# Mutating a minibinder against a Uma2 family endonuclease

The target, a Uma2 family endonuclease from Clostridiaceae: MEVKNLKPKVSLQEFNEFEKESDKPLEYINGYVYAKSFSSMAHNQIVTKINGEIQRQLRGKPCKVFSEQIEVILGENRVKPDVFIVCKQNDKFERIGQSFLTIPTIIFEVVSPSNASLDTVVKMDLYAKFGIREYNLVYQDGVIHKYILNEYGNYYFDKDYRKGEKYISSSMIGLTLDTEFIFEDLEF

The starting 67-residue minibinder: MTITERVKKEYREVSNEASKRGESEEAKQLFFYFLMYMHAEGEEEKKYWRKKLKKYMKKLKKLFASQ

The two are predicted to dock like this:
């Protein structure tokens, strides 16, 4: 069933039924169902490298990094960010089954040529409403755009990092990414 | 500086100013034009979205100046 070709609003209950039958990961945002495209090799490698870089740095800390298929619950919304970091609150993670209720501190979304710009704007607006402090757009041509949530509840564009520059998180002291490593060797 | 680098620099300045002023709807509209430009394929599409983006940034700069 090709859910991405249907654009009427549906209930959360209907979404849950669609998800049981889908062969693709689904997201539920503002009453609309979105099917996630299968990742390209380049997209997958970038996600994998970012996840690995973060995984090593989180050892012994009360935070975890996840990628692609793990659901985050934002009110009635259901998203599956490409990479996200979630940290314990009151010494625990809040969850329902395999989905996080705990709000991620940092999200990375890897932009692909097939991604709709409107979908990106919708997600950014949603993430701001739920207080996700840092939102990163990762472009496959070798740049990361970092957005930080301001006191007015909007993201501002803080800085970009090109291949060869050291990405530095604003939200987690000491968290960095080697952008040379992340963006090298992406041709297949 | 390339055309794309000039566009990024101007977008950063206008977007940050809009956000600072609490112009959330304007910041979202500006972000949409910026993404369409960044995601454009081919010179004709890129030229189209660059024009839309620059026009909207000019509109916002006039709005900021009138306050």
């Amino acid at each position: 069933m090709e859910v991405k070709n249907l654009k009427p609003k549906v209930s959360l209950q209907e979404f849950n039924e669609f998800e049981k039958e889908s062969d693709k990961p689904l997201e539920y945002i503002n009453g609309y169902v979105y099917a996630k495209s299968f990742s390209s090799m380049a997209h997958n490698q970038i996600v994998t490298k970012i996840n690995g870089e973060i995984q090593r740095q989180l050892r012994g800390k009360p935070c975890k990094v996840f990628s692609e298929q793990i659901e985050v619950i934002l009110g009635e919304n259901r998203v599956k960010p490409d990479v996200f970091i979630v940290c314990k609150q009151n010494d625990k993670f809040e969850r329902i089954g395999q989905s996080f209720l705990t709000i991620p501190t940092i999200i990375f979304e890897v932009v692909s040529p097939s991604n709709a710009s409107l979908d990106t704007v919708v997600k950014m607006d949603l993430y701001a409403k739920f207080g996700i402090r840092e939102y990163n757009l990762v472009y496959q041509d070798g740049v990361i755009h970092k957005y930080i949530l301001n006191e007015y509840g909007n993201y501002y564009f803080d800085k970009d990092y090109r291949k060869g520059e050291k990405y530095i998180s604003s939200s987690m002291i000491g968290l960095t990414l080697d952008t040379e490593f992340i963006f090298e060797d992406l041709e297949f | 500086m390339t055309i794309t680098e000039r566009v990024k620099k101007e977008y950063r300045e206008v977007s940050n100013e809009a956000s600072k002023r609490g112009e959330s709807e304007e910041a979202k509209q500006l972000f949409f034009y910026f993404l369409m430009y960044m995601h454009a394929e081919g010179e004709e599409e890129k030229k189209y979205w660059r024009k839309k983006l620059k026009k909207y940034m000019k509109k916002l700069k006039k709005l900021f100046a009138s306050q």

The target's site combines a helix bearing Ser117, Thr120, Val121, Met124 and Asp125 with strands bearing His145, Tyr147, Tyr156, Phe157 and Arg162. The binder's first helix meets the strands, while its second reaches both the target helix and the strands.

All structures and binding outcomes here are computational estimates, and none has been measured. Each mutant is made from the template, the best design so far, and compared with it.

## 1. Met36Ala

Is it true that Met36Ala would leave binding unaffected? Yes, predicted binding is essentially unchanged. Met36, on the binder's second helix, only grazes target Ser117, and alanine does likewise, so the long side chain seems to add little.

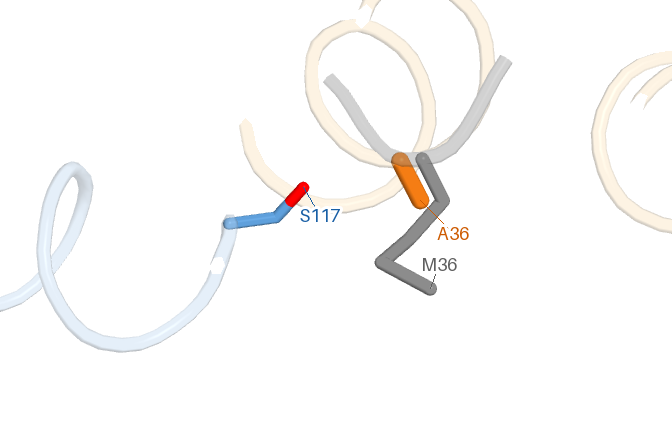
Met36Ala beside target Ser117, with the old side chain gray, the new one orange and the target residue blue. In every panel, a dashed line is a polar contact in that particular model; only those that persist from model to model count as bonds in the text.

## 2. Lys28Asn

Would one expect Lys28Asn to bind less well than the template? Yes, weaker binding is predicted. Lys28, on the binder's second helix, forms a salt bridge with target Asp125. The mutant cannot be placed reliably, but short, neutral asparagine presumably gives up that attraction.

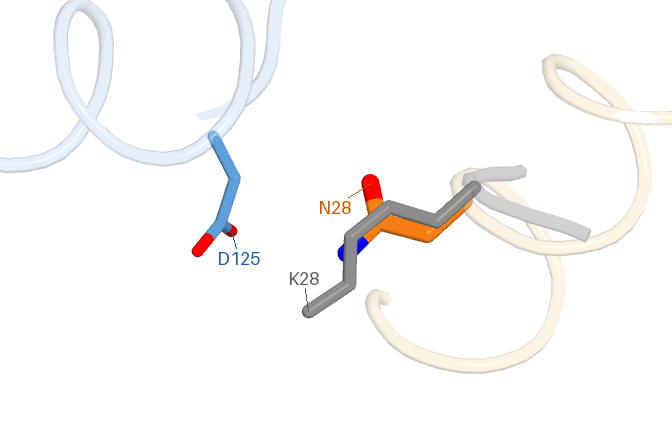
Lys28Asn beside target Asp125.

## 3. Lys28Ser

Would Lys28Ser be a step backward? Yes, modelled binding worsens. Again no dependable arrangement emerges. Like asparagine, serine cannot pair charges with target Asp125, which suggests that polarity alone is not enough here.

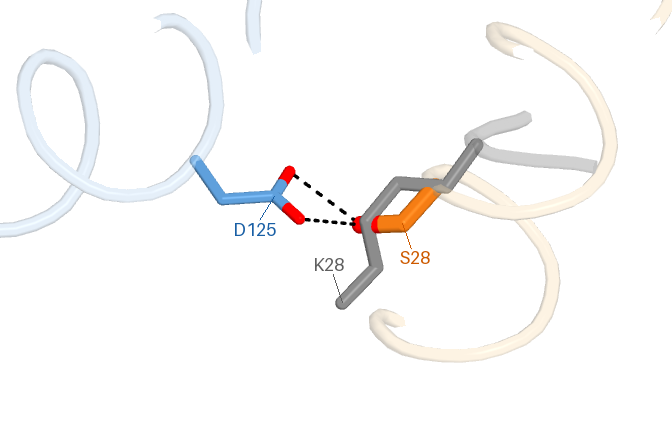
Lys28Ser beside target Asp125.

## 4. Lys8Phe

Is the Lys8Phe mutant worse at binding than the template? Yes, it is predicted to be worse. Lys8, on the binder's first helix, brushes target Val143, His145 and Asp160. A rigid ring may be too bulky there, though the mutant's placement is too uncertain to tell.

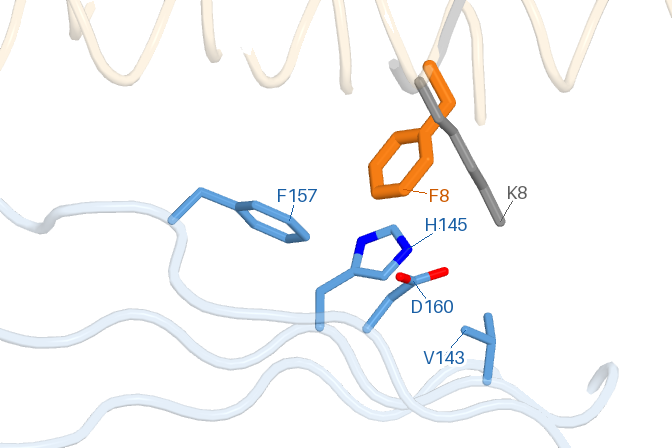
Lys8Phe with target Val143, His145, Phe157 and Asp160.

## 5. Ser15Phe

With Ser15Phe, would the binder hold the target more firmly? Yes, far more firmly, by prediction. Ser15, on the binder's first helix, has no lasting contact, whereas phenylalanine nestles against target Met124, Tyr147 and Tyr156. Covering this hydrophobic, aromatic patch probably explains the gain.

Elsewhere, binder Tyr11 and the backbone of Ser19 gain hydrogen bonds to target Tyr147 and Asn154, respectively. Binder Met38 meets target His145, while binder His39 loses its hydrogen bond to target Ser117. This mutant becomes the template.

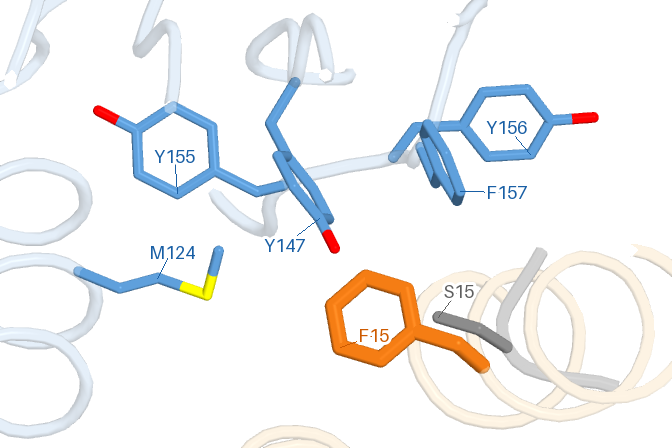
Ser15Phe with target Met124, Tyr147, Tyr156 and Phe157.

## 6. Glu5Trp

Would the binder bind better or worse after Glu5Trp? Far worse, according to the prediction. Glu5, on the binder's first helix, forms a salt bridge with target Arg162. The mutant yields no trustworthy complex, but replacing that negative charge with a large neutral ring is a likely cause.

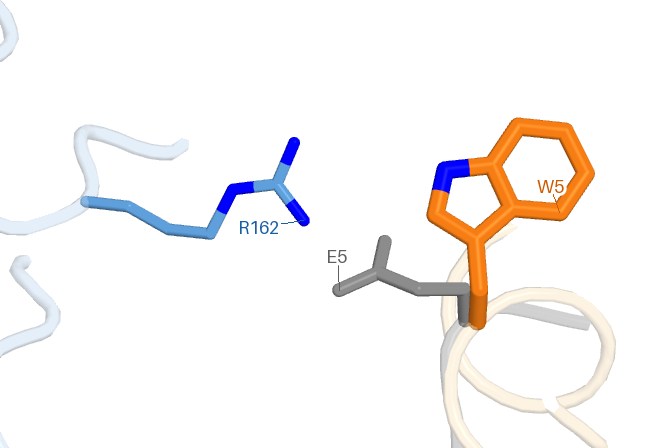
Glu5Trp laid onto the template's pose, beside target Arg162.

## 7. Lys8Thr

Is it true that Lys8Thr would make no difference? No, predicted binding rises. In the current template, binder Lys8 touches target Phe157 and forms a salt bridge with target Asp160. Threonine keeps only the Phe157 contact.

Farther off, binder Leu35 reaches target Tyr139, and binder His39 leaves target Ser112 and regains its hydrogen bond to Ser117. A compact side chain may let the binder settle better, outweighing the lost bridge. Lys8Thr joins the template.

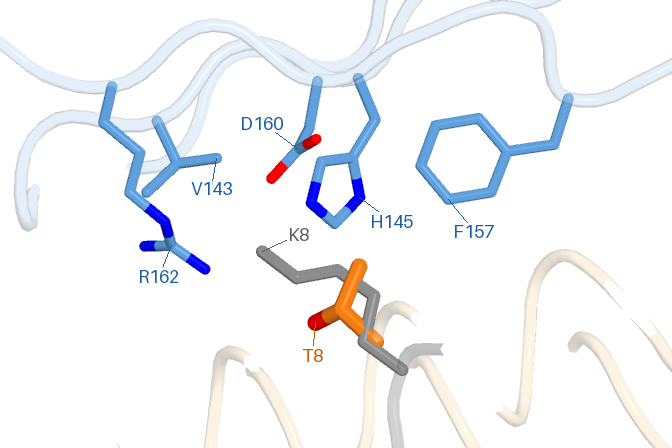
Lys8Thr with target His145, Phe157 and Asp160.

## 8. Arg12Lys

Would one anticipate weaker binding from Arg12Lys? No, comparable binding is expected. Arg12, on the binder's first helix, rests on target Phe157 and hydrogen-bonds to the backbone there and at Asp158. Lysine keeps the packing and the Asp158 bond, which apparently suffices. The template retains arginine.

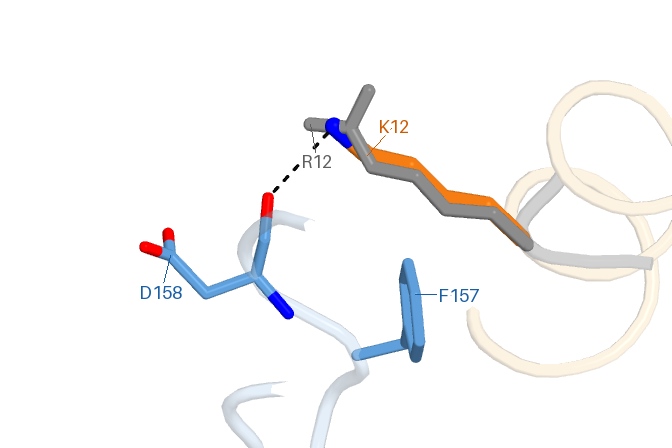
Arg12Lys with target Phe157 and Asp158.

## 9. Leu35His

Would Leu35His set the binder back? No, predicted binding stands about still. Leu35, on the binder's second helix, lies against target Ser117, Thr120 and Tyr139. Histidine keeps these neighbours, adds Val111, and hydrogen-bonds to Ser117 and Tyr139.

Losses may offset this: binder Lys28 and Phe32 part from target Val121 and Ser117, respectively. Binder His39 also trades its Ser117 bond for one to the target's Pro113 backbone. Leucine stays.

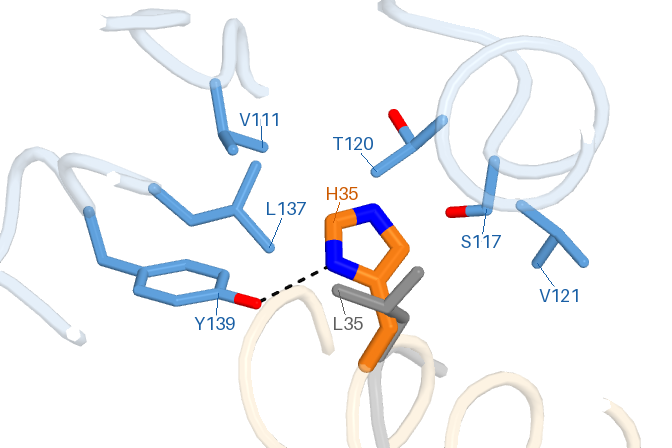
Leu35His with target Val111, Ser117, Thr120 and Tyr139.

## 10. Met36Glu and His39Thr

Is a mutant with Met36Glu and His39Thr worse at binding than the template? No, it is predicted to be better. On the binder's second helix, Glu36 keeps methionine's contact with target Ser117 and adds a hydrogen bond to it. Binder Thr39 still touches target Val111 but lacks histidine's bonds to Ser117 and the Ser112 backbone.

A carboxylate suits a serine hydroxyl, but neither mutation is tested alone, so neither can take the credit. Both enter the template.

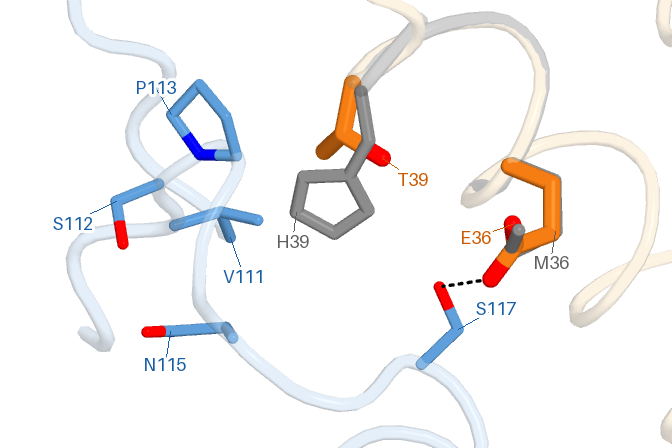
Met36Glu and His39Thr with target Val111, Ser112 and Ser117.

## 11. Phe31Leu and Leu35Pro

Would Phe31Leu together with Leu35Pro give a firmer hold? No, the modelled hold is weaker. On the binder's second helix, Leu31 keeps target Thr120, Val121 and Met124, adding a backbone hydrogen bond to Thr120, but falls short of Leu137 and Tyr147. Binder Pro35 keeps target Thr120 and loses Ser117.

Binder Thr39 gains target Tyr139, but binder Lys28 loses its salt bridge and Ser19 its bond to target Asn154. Proline may distort the helix, though this pair alone cannot assign blame. Neither mutation is kept.

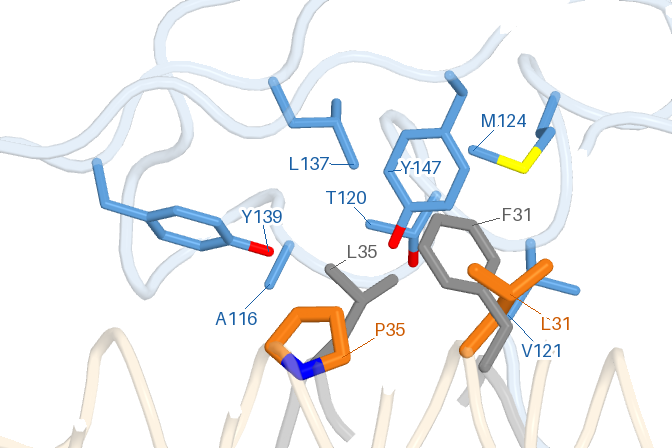
Phe31Leu and Leu35Pro with target Thr120, Val121, Met124, Leu137 and Tyr147.

## 12. Phe32Leu

Would binding be better or worse after Phe32Leu? Neither, it is computed to be similar. Phe32, on the binder's second helix, covers target Ser117, Leu118 and Val121. Leucine covers these too and touches target Met1, so a ring seems unnecessary. The template is unchanged.

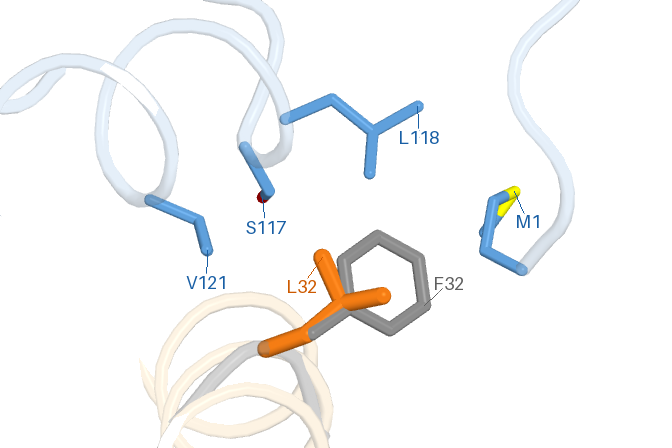
Phe32Leu with target Met1, Ser117, Leu118 and Val121.

## 13. Thr8Val

Is it true that Thr8Val would leave binding as it is? Yes, the prediction hardly moves. Valine preserves threonine's contact with target Phe157 and adds His145 and Asp160. The two side chains share a small, branched shape, which appears to matter more than the hydroxyl. Threonine stays.

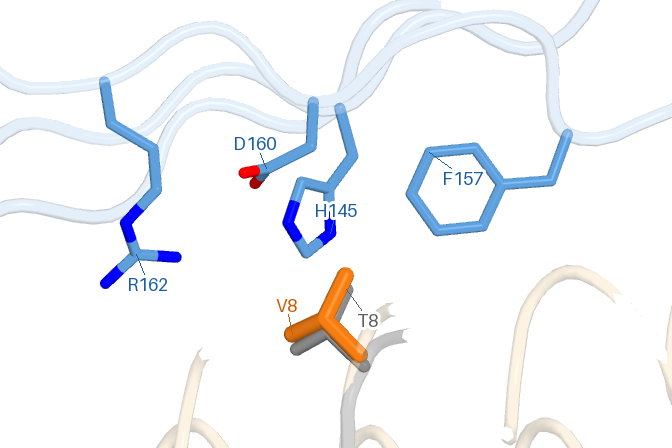
Thr8Val with target His145, Phe157 and Asp160.

## 14. Phe31Val

Would one expect Phe31Val to bind less well than the template? No, comparable binding is predicted. Valine retains target Val121 and Met124 but loses Thr120, Leu137 and Tyr147. Binder Phe15 gains target Tyr155 and Phe157, perhaps compensating. The template keeps Phe31.

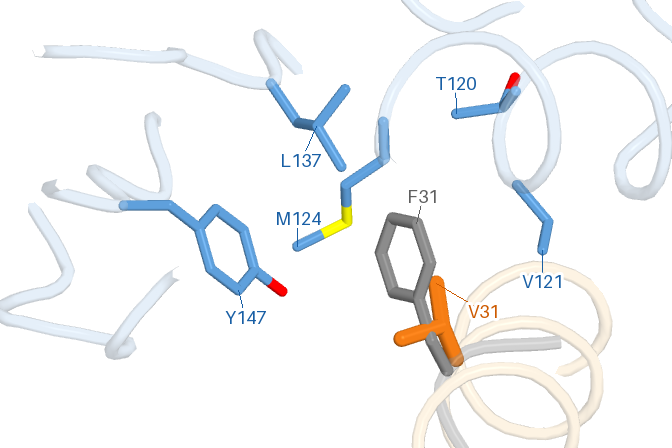
Phe31Val with target Thr120, Val121, Met124, Leu137 and Tyr147.

## 15. Ser19Leu

Would Ser19Leu be a step backward? No, in the prediction it is more like standing still. Ser19, on the binder's first helix, hydrogen-bonds to target Asn154 and the Tyr155 backbone. Leucine instead leans on target Asn154 and Tyr156, seemingly an even trade. Serine remains.

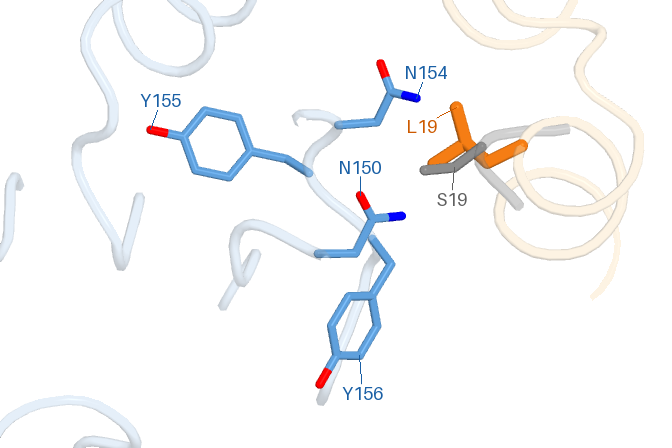
Ser19Leu with target Asn154, Tyr155 and Tyr156.

## 16. Phe31Leu

Is Phe31Leu alone worse at binding than the template? No, the two are predicted to be comparable. Of the ring's target partners, leucine keeps only Val121 and Met124, and binder Met38 loses target His145. This tolerance points to Leu35Pro, alone or in combination, as the trouble in mutant 11. The template stands.

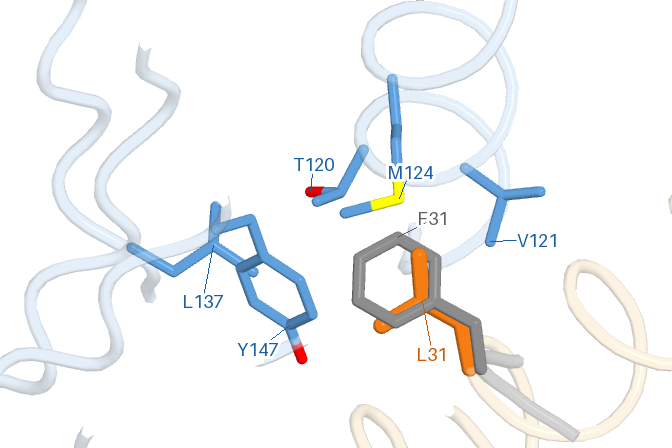
Phe31Leu with target Thr120, Val121, Met124, Leu137 and Tyr147.

## What does this target want from a binder?

The best design is mutant 10, which carries Lys8Thr, Ser15Phe, Met36Glu and His39Thr and is predicted to bind far better than the start.

Its sequence: MTITERVTKEYREVFNEASKRGESEEAKQLFFYFLEYMTAEGEEEKKYWRKKLKKYMKKLKKLFASQ

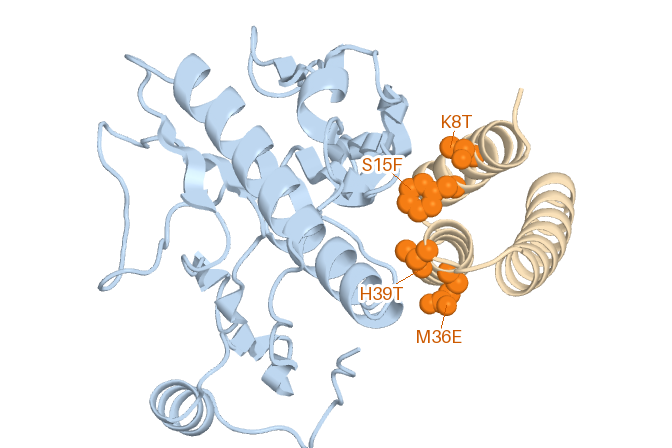
The final complex, with the target pale blue, the binder pale orange and side chains that differ from the start as orange spheres.

The predictions favor an aromatic ring at binder position 15, against target Tyr147 and Tyr156, flanked by two charge pairs: binder Glu5 with target Arg162, and binder Lys28 with target Asp125. Near target Phe157, they favor a small branched residue at binder position 8 and accept arginine or lysine at 12.

Against the target helix, binder positions 31 and 32 accept hydrophobic side chains smaller than phenylalanine, and 35 takes leucine or histidine. Binder Glu36 and Thr39 are favored as a pair beside target Ser117 and Val111. The predictions argue against removing the binder's charge at 5 or 28, placing a bulky ring at 8 and, probably, putting proline into the helix at 35.